The starting design is a 64-residue minibinder that lays its second and third helices, and the loop after them, against a bacterial HPt domain-containing protein.

Target sequence: MSNNEPLINFSGISEMLYGDENFISEFSTAAVSSFTEFRENYRKYLLIRDEENFRKAGHKIKPVAMMLGVDQVVDEYEHAKTLIWEEKPEEDLKASAQKMQELCTRIIAELEEKT

Starting design: MSLVERLRKLREEAKSPWSKDAYEFLENFFGKRGNMSPEEDKRLYEKVMEFYEKFLKEPKYNRD

Computed backbone of the complex, before any changes:
């Protein structure tokens, strides 16, 4: 039962970029690349409990997520770090990876509408 | 000094991996932008840094 409300707050990024549609398109293209990479790295490194590379992926996405106002991405990433630290079962890691897969896929779709 | 040159220096001087990654993204993104007037460049830099300095201190973003 999805809430069809957008995840991305484009009004904030539009204000920063002076409403320049070409600039917003360029940013969205870069962000698609970033979230595509993050989606893959999140699943890969979380499921093998590779904390070092998992944190590198999280650090790389945080500036982009912040600019787009998608705090859900950062919140789930921080939650997933605790799953590794507390040695939670693989089922919990898979649930987090699935949630992030869905978040990133929706974010990418919204970004692609702006390219 | 241009926005991109300022961001490059900030990236090179940053002590934390988070700050390096943040400035690297901004440097790369704005480095693809064509010429801007000095006034546009200055205004954009000020907005970007205001936005990021606020969030560089936010615990959820600044967590290692």
């Amino acid at each position: 039962m999805s809430n069809n409300e957008p995840l991305i707050n484009f009004s904030g990024i539009s204000e920063m970029l002076y409403g320049d549609e070409n600039f917003i398109s360029e940013f969205s293209t870069a962000a698609v690349s970033s979230f595509t990479e993050f989606r893959e790295n999140y699943r890969k490194y979380l499921l093998i409990r590779d904390e070092e590379n998992f944190r590198k992926a999280g650090h790389k996405i945080k500036p982009v997520a912040m600019m787009l106002g998608v705090d859900q991405v950062v919140d789930e990433y921080e939650h997933a770090k605790t799953l590794i630290w507390e040695e939670k079962p693989e089922e919990d890691l898979k649930a987090s990876a699935q949630k992030m897969q869905e978040l990133c896929t929706r974010i990418i779709a919204e970004l692609e509408e702006k390219t | 000094m241009s926005l991109v040159e300022r961001l490059r220096k900030l990236r090179e001087e940053a002590k934390s991996p988070w700050s390096k990654d943040a400035y690297e993204f901004l440097e790369n993104f704005f480095g693809k932008r064509g010429n801007m007037s000095p006034e546009e460049d200055k205004r954009l830099y000020e907005k970007v840094m205001e936005f990021y300095e606020k969030f560089l201190k936010e615990p959820k973003y600044n967590r290692d």

On binder helix 2, F25, L26, F29 and F30 cover a largely hydrophobic target surface that includes L17, F23, F27, V64 and M67. Helix 3 runs from target Y18, met by binder R43 and L44, to target M66, met by binder F51, Y52 and F55. The binder's closing loop forms salt bridges with target D71, D75 and E78. All structures and binding outcomes here come from computational prediction, and none is measured. Each design is compared with the incumbent, the best design up to that point.

Design 1 carries R63L in the closing loop, where the arginine forms a salt bridge with target E78 and a backbone hydrogen bond with target K62. Its predicted affinity is similar to that of the start, which remains the incumbent. The leucine still rests against E78 but makes neither polar contact, suggesting that these add little net stability.

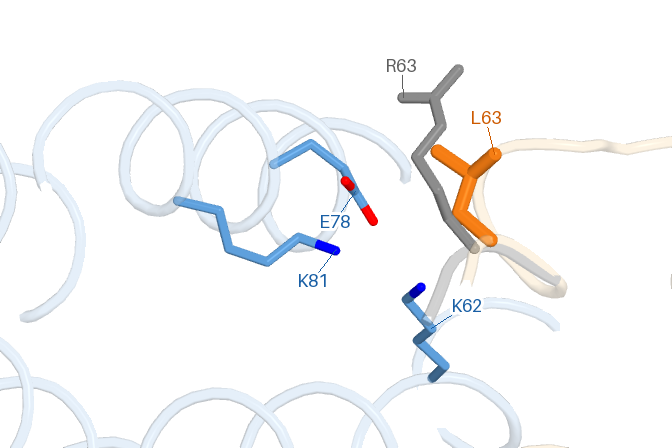
R63L near target K62, E78 and K81, with the old side chain in gray, the new one in orange and target residues in blue. The close-ups each come from a single predicted structure, whose polar contacts are dashed; only those that persist from model to model count as bonds in the text.

Design 2 carries D21M + A22I, at helix 2 positions that touch target H59 and P63, respectively. With these replacements, the complex is expected to be less stable. The binder cannot be placed reliably, so there are no new contacts to read. A branched isoleucine may crowd the proline, though the loss of the aspartate could also matter.

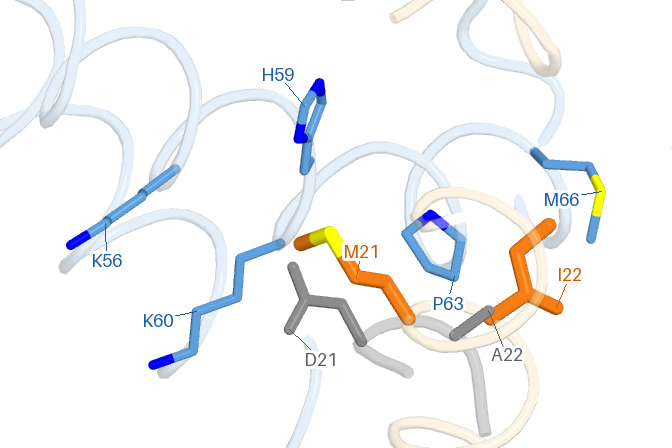
D21M + A22I beside target K56, H59, K60 and P63.

Design 3 is F29M + F30Y + K47Y. The two phenylalanines together cover target L17, F23, E26 and F27, while the lysine grazes target E15 and M16. The computed consequence is that binding worsens, with no dependable arrangement of the complex. Removing one ring and adding a hydroxyl to the other may disturb the hydrophobic packing, but no replacement is tested alone.

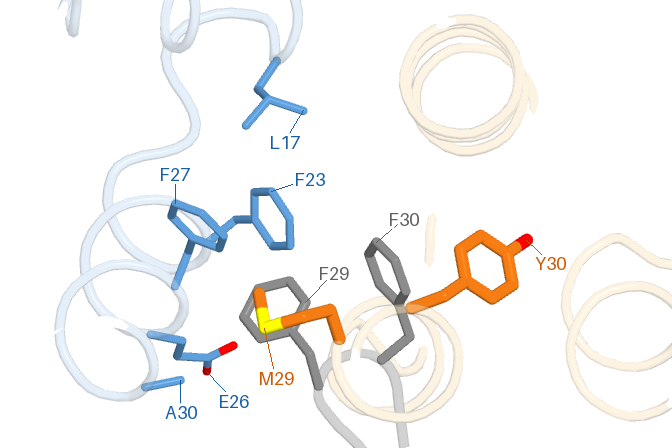
F29M + F30Y with target L17, F23, E26 and F27.

Design 4 is F25M + D64N. Binder F25 lies against target F27 and V64, and binder D64 makes a backbone hydrogen bond with target K81. The pair leaves a weaker predicted binder, whose position on the target is uncertain. The replacements affect separate parts of the interface, and either could be responsible.

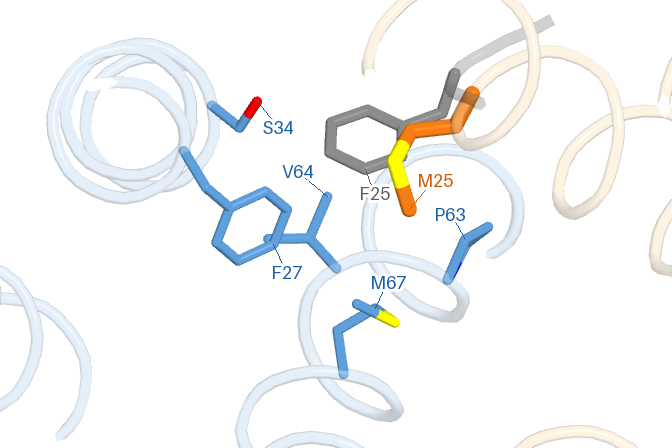
F25M among target F27, S34, V64 and M67.

Design 5, F25N + V48Y, changes the same ring beside target F27 and V64, along with a valine that touches target M16. Predicted affinity is lower than the incumbent's, and no trustworthy complex emerges. Burying a polar amide among hydrophobic groups could be costly, as could fitting a tyrosine into the space of a valine.

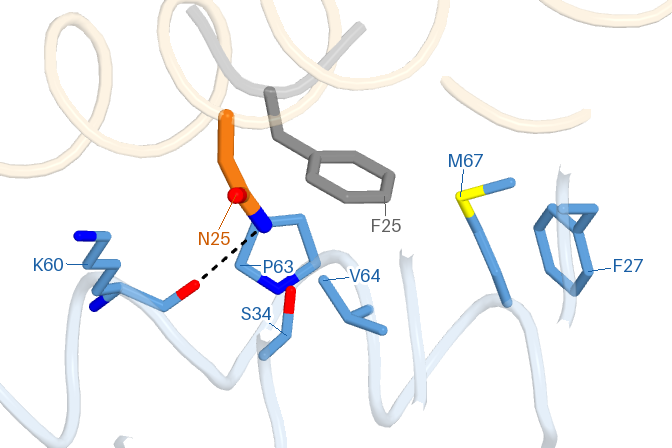
F25N among target F27, P63, V64 and M67.

Design 6 carries L44S + Y61R. Binder L44 contacts target Y18, while binder Y61 lies on target K62, M66 and V74 and hydrogen-bonds to target D71. Once the binder acquires both, the modelled complex is less stable and its geometry is unresolved. Each replacement puts a more polar side chain at a packing site, which may loosen both ends of the interface.

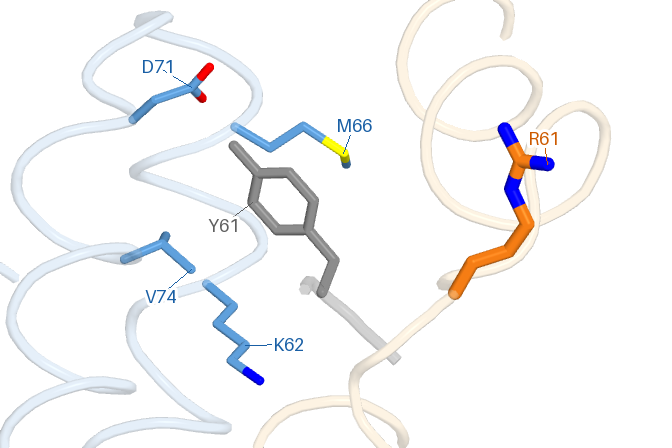
Y61R, laid onto the incumbent's pose, with target K62, M66, D71 and V74.

Design 7 is W18K + A22N + Y52E. The tryptophan touches target K62, the alanine target P63, and the tyrosine target P63 and M66. In the prediction, binding worsens and the binder has no well-defined placement. A lysine facing another lysine, and polar groups facing a proline and a methionine, are plausible causes that cannot be separated here.

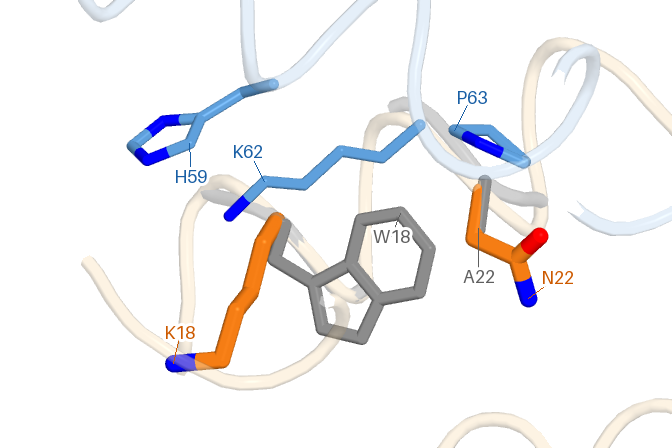
W18K + A22N beside target H59, K62 and P63.

Design 8 carries W18Q + L44Y, replacing the tryptophan on target K62 and the leucine on target Y18. These leave a far stronger predicted binder, which becomes the incumbent. Binder Q18 rests against target H59, and binder Y44 spans target L17, Y18 and F23. Binder F25 and F29 also gain contact with target A30 and L17, respectively. The larger ring at position 44 may fill out the hydrophobic patch, although the glutamine could share the credit.

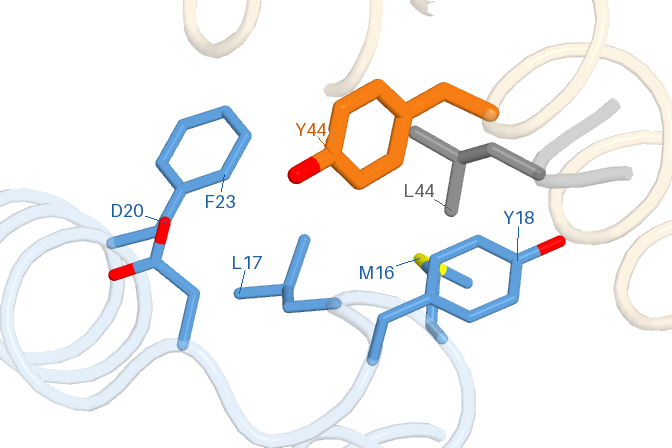
L44Y with target L17, Y18, D20 and F23.

Design 9 adds Q18D + R43K to this incumbent. The glutamine touches target H59, and the arginine lies along target Y18 and makes a backbone hydrogen bond with it. Predicted affinity is far lower. Both new residues keep those contacts, and binder D18 even gains a salt bridge with target K62, while binder D64 loses its hydrogen bond to target K81. The contacts do not explain so large a drop.

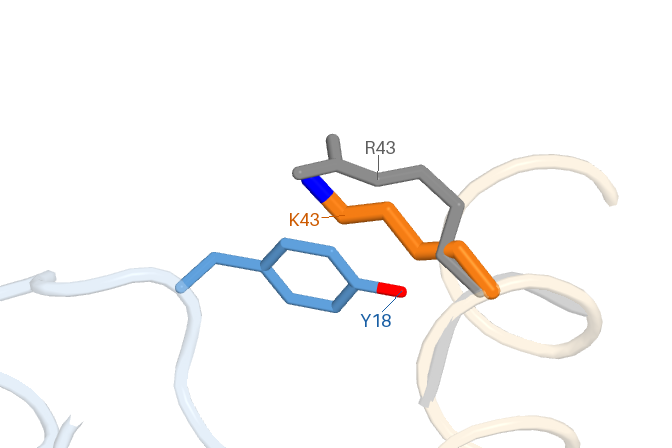
R43K beside target Y18.

Design 10 is R43K + F51L + F55M, all on helix 3. The arginine contacts target Y18, and the two rings together cover target M16, K62, P63, M66 and M67. With these replacements, the complex is expected to be far less stable. Binder L51 reaches only target M16, binder M55 only target M66, and the lysine lacks the backbone hydrogen bond. Reduced cover over the target's methionines and proline probably contributes.

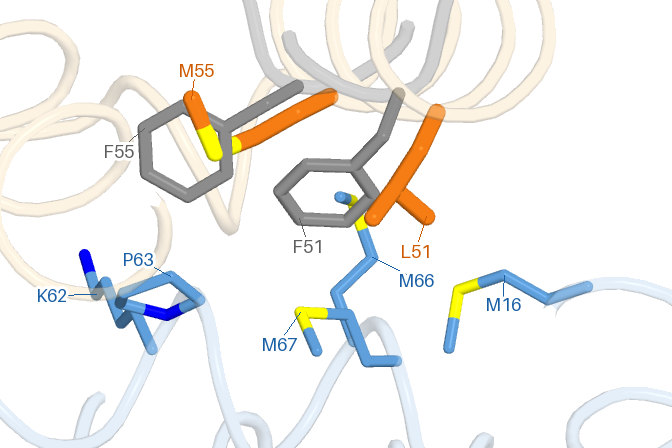
F51L + F55M with target M16, P63, M66 and M67.

Design 11 carries F25A alone, at a ring that now touches target F27, A30, V64 and M67. The computed consequence is that binding improves, and this design becomes the incumbent. Binder A25 touches target P63, while binder F29 gains target A30, A31 and V64. The neighbouring ring appears to take over some of the vacated surface, which the longer methionine and asparagine, tried in other backgrounds, may not have allowed.

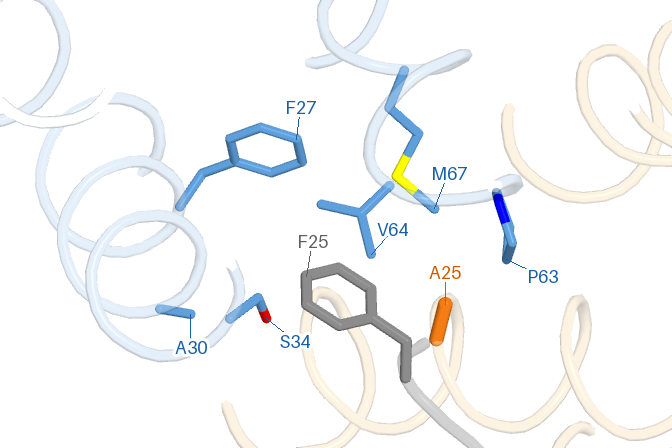
F25A among target F27, A30, P63, V64 and M67.

Design 12 is A22S + E58N. The alanine only brushes target P63, and the glutamate, in the closing loop, lies against target M66. The pair leaves a weaker predicted binder. The serine hydrogen-bonds to the backbone of target H59 and presses on P63, while the asparagine hardly reaches M66. Binder A25 loses target P63 and binder F30 loses target M16 and L17, so the new polar contacts may come at the expense of hydrophobic packing along helix 2.

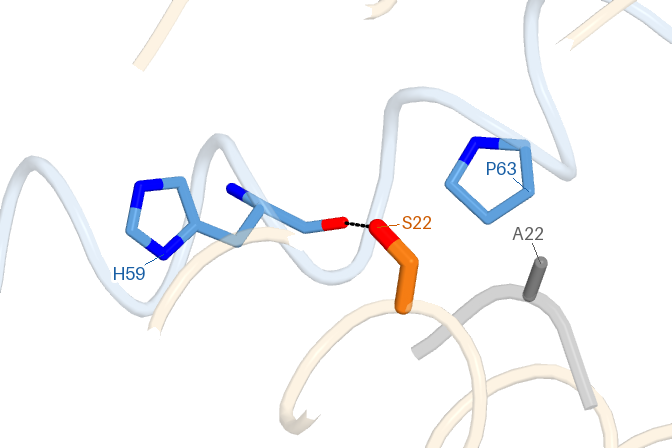
A22S beside target H59 and P63.

Design 13, A22T + F55M, changes the same alanine near target P63 and the ring covering target P63 and M66. Its computed affinity is lower than the incumbent's. The threonine meets P63, and the methionine touches target K62, P63 and M66. However, binder A25, F29 and F30 lose target P63, M67 and L17, respectively. Helix 2 may again sit less well, though the missing ring could also count.

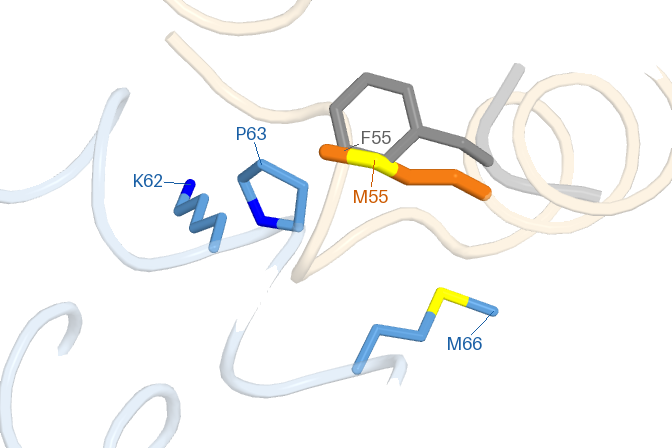
F55M with target K62, P63 and M66.

Design 14 carries A22S + R43K + E58N, at residues next to target P63, Y18 and M66, respectively. Given all three, the modelled complex is far less stable. The serine behaves as in design 12, and the lysine touches Y18 without the backbone hydrogen bond. Only R43K separates this design from design 12, so the steeper drop points to a preference for arginine, perhaps because its flat guanidinium group suits a tyrosine ring.

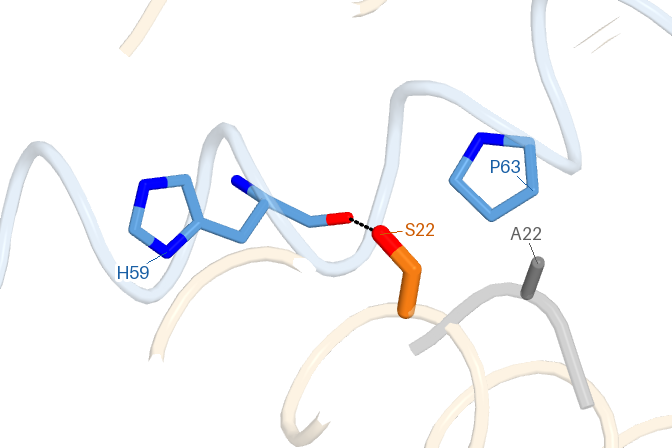
A22S with target H59 and P63.

Design 15 is A22S + A25F + E58N. Binder A25 touches target P63, binder A22 just reaches it, and binder E58 rests on target M66. In the prediction, binding improves, making this the incumbent. The restored ring contacts target F27, A30, A31, S34, V64 and M67, taking some of that surface back from binder F29. The serine and asparagine make only glancing contacts, but binder Q18 now hydrogen-bonds to target K62 and the backbone of target H59.

Only A25F distinguishes this design from design 12, so phenylalanine is favored alongside binder S22 and N58, although alanine was favored without them. A likely reading is that helix 2 can sit in more than one way, and that the preferred size at position 25 depends on the rest of the binder.

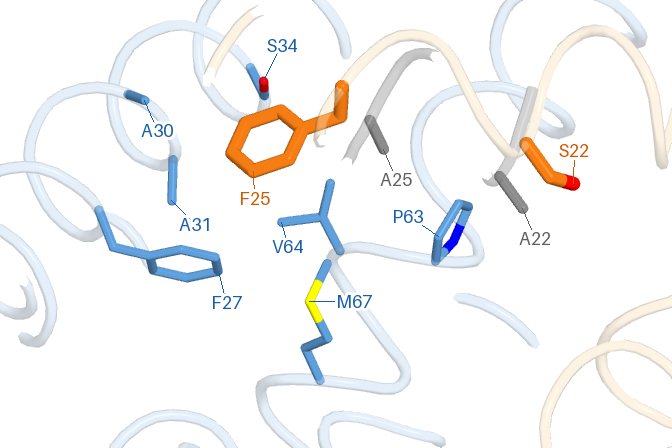
A25F + A22S among target F27, A30, A31, S34, P63, V64 and M67.

Design 16 carries R43V + F55W, replacing the arginine on target Y18 and the ring on target K62, P63 and M66. These leave a far weaker predicted binder. The tryptophan keeps the same partners, and the valine touches Y18 without the backbone hydrogen bond. Binder Q18 loses its hydrogen bonds and binder D21 its salt bridge with target K56, suggesting that changes on helix 3 can unsettle helix 2.

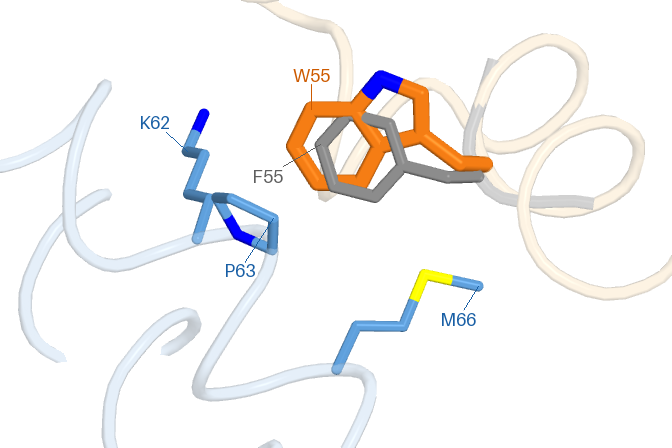
F55W with target K62, P63 and M66.

Design 17 is F51E alone, at a ring surrounded by target M16, P63, M66 and M67. Predicted affinity is far lower than the incumbent's, and the binder finds no reliable seat. The likely cause is that glutamate gives up the ring's packing and brings a charge into a nonpolar site with nothing to balance it.

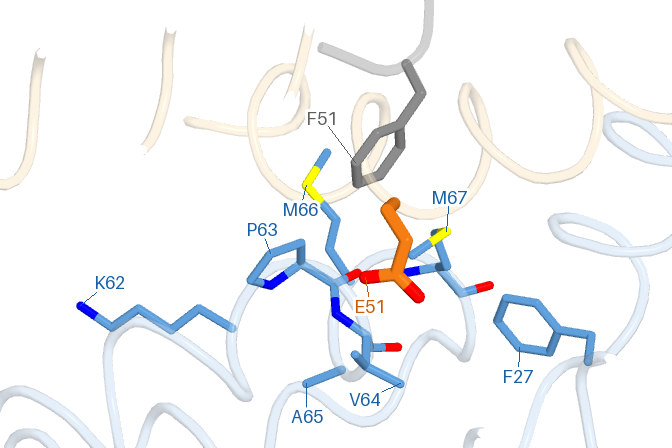
F51E, laid onto the incumbent's pose, with target P63, M66 and M67.

Design 18 carries V48A + F55V. The valine grazes target M16, and the phenylalanine covers target K62, P63 and M66. With both replacements, the complex is expected to be far less stable, and its arrangement is uncertain. Both side chains shrink, probably leaving helix 3 underpacked against the target or the binder's own core.

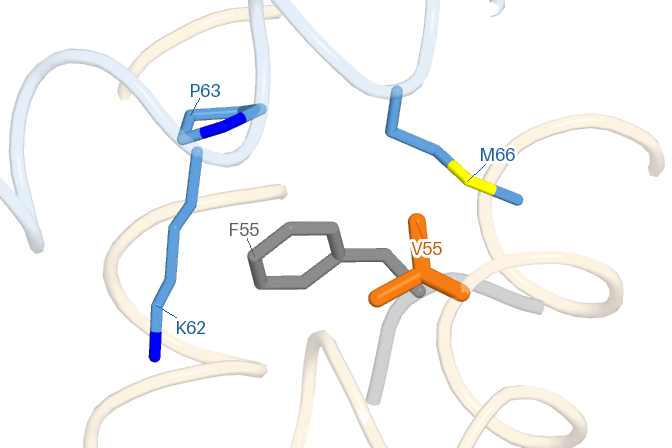
F55V beside target K62, P63 and M66.

The best design overall is design 15, which differs from the start by W18Q + A22S + L44Y + E58N. It has a confidently modelled interface and is predicted to bind far better than the start.

Final design: MSLVERLRKLREEAKSPQSKDSYEFLENFFGKRGNMSPEEDKRYYEKVMEFYEKFLKNPKYNRD

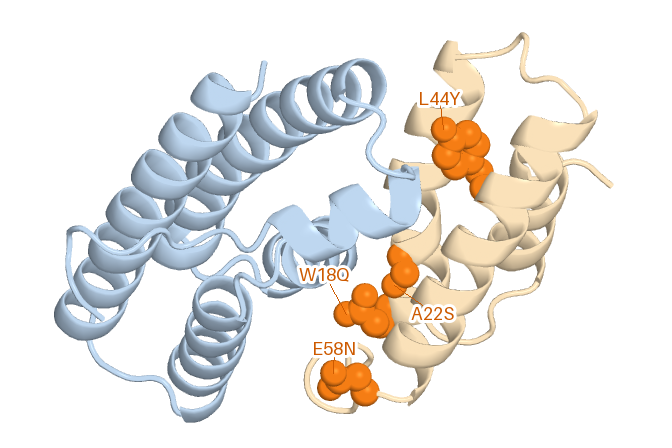
The whole final complex, with the target in pale blue, the binder in pale orange and side chains that differ from the start as orange spheres.

The predictions favor a binder that covers this target's hydrophobic face with aromatic rings. Binder F51 and F55 lie over target P63 and M66, binder F29 and F30 meet target F23, and binder Y44 spans target L17, Y18 and F23. Binder Y61 extends the packing into the loop. Position 25 takes phenylalanine alongside S22 and N58, or alanine alongside A22 and E58, so these positions are best judged together.

Around that core, the predictions favor arginine at binder position 43 against target Y18, and glutamine at 18 near target H59 and K62, though the glutamine's gain is seen only together with Y44. The salt bridge from binder R63 appears dispensable. They disfavor a negative charge at 51, and combinations that resize the ring at 55 or put anything larger than serine at 22. An added hydrogen bond or salt bridge does not ensure better predicted binding, particularly when hydrophobic packing is lost elsewhere.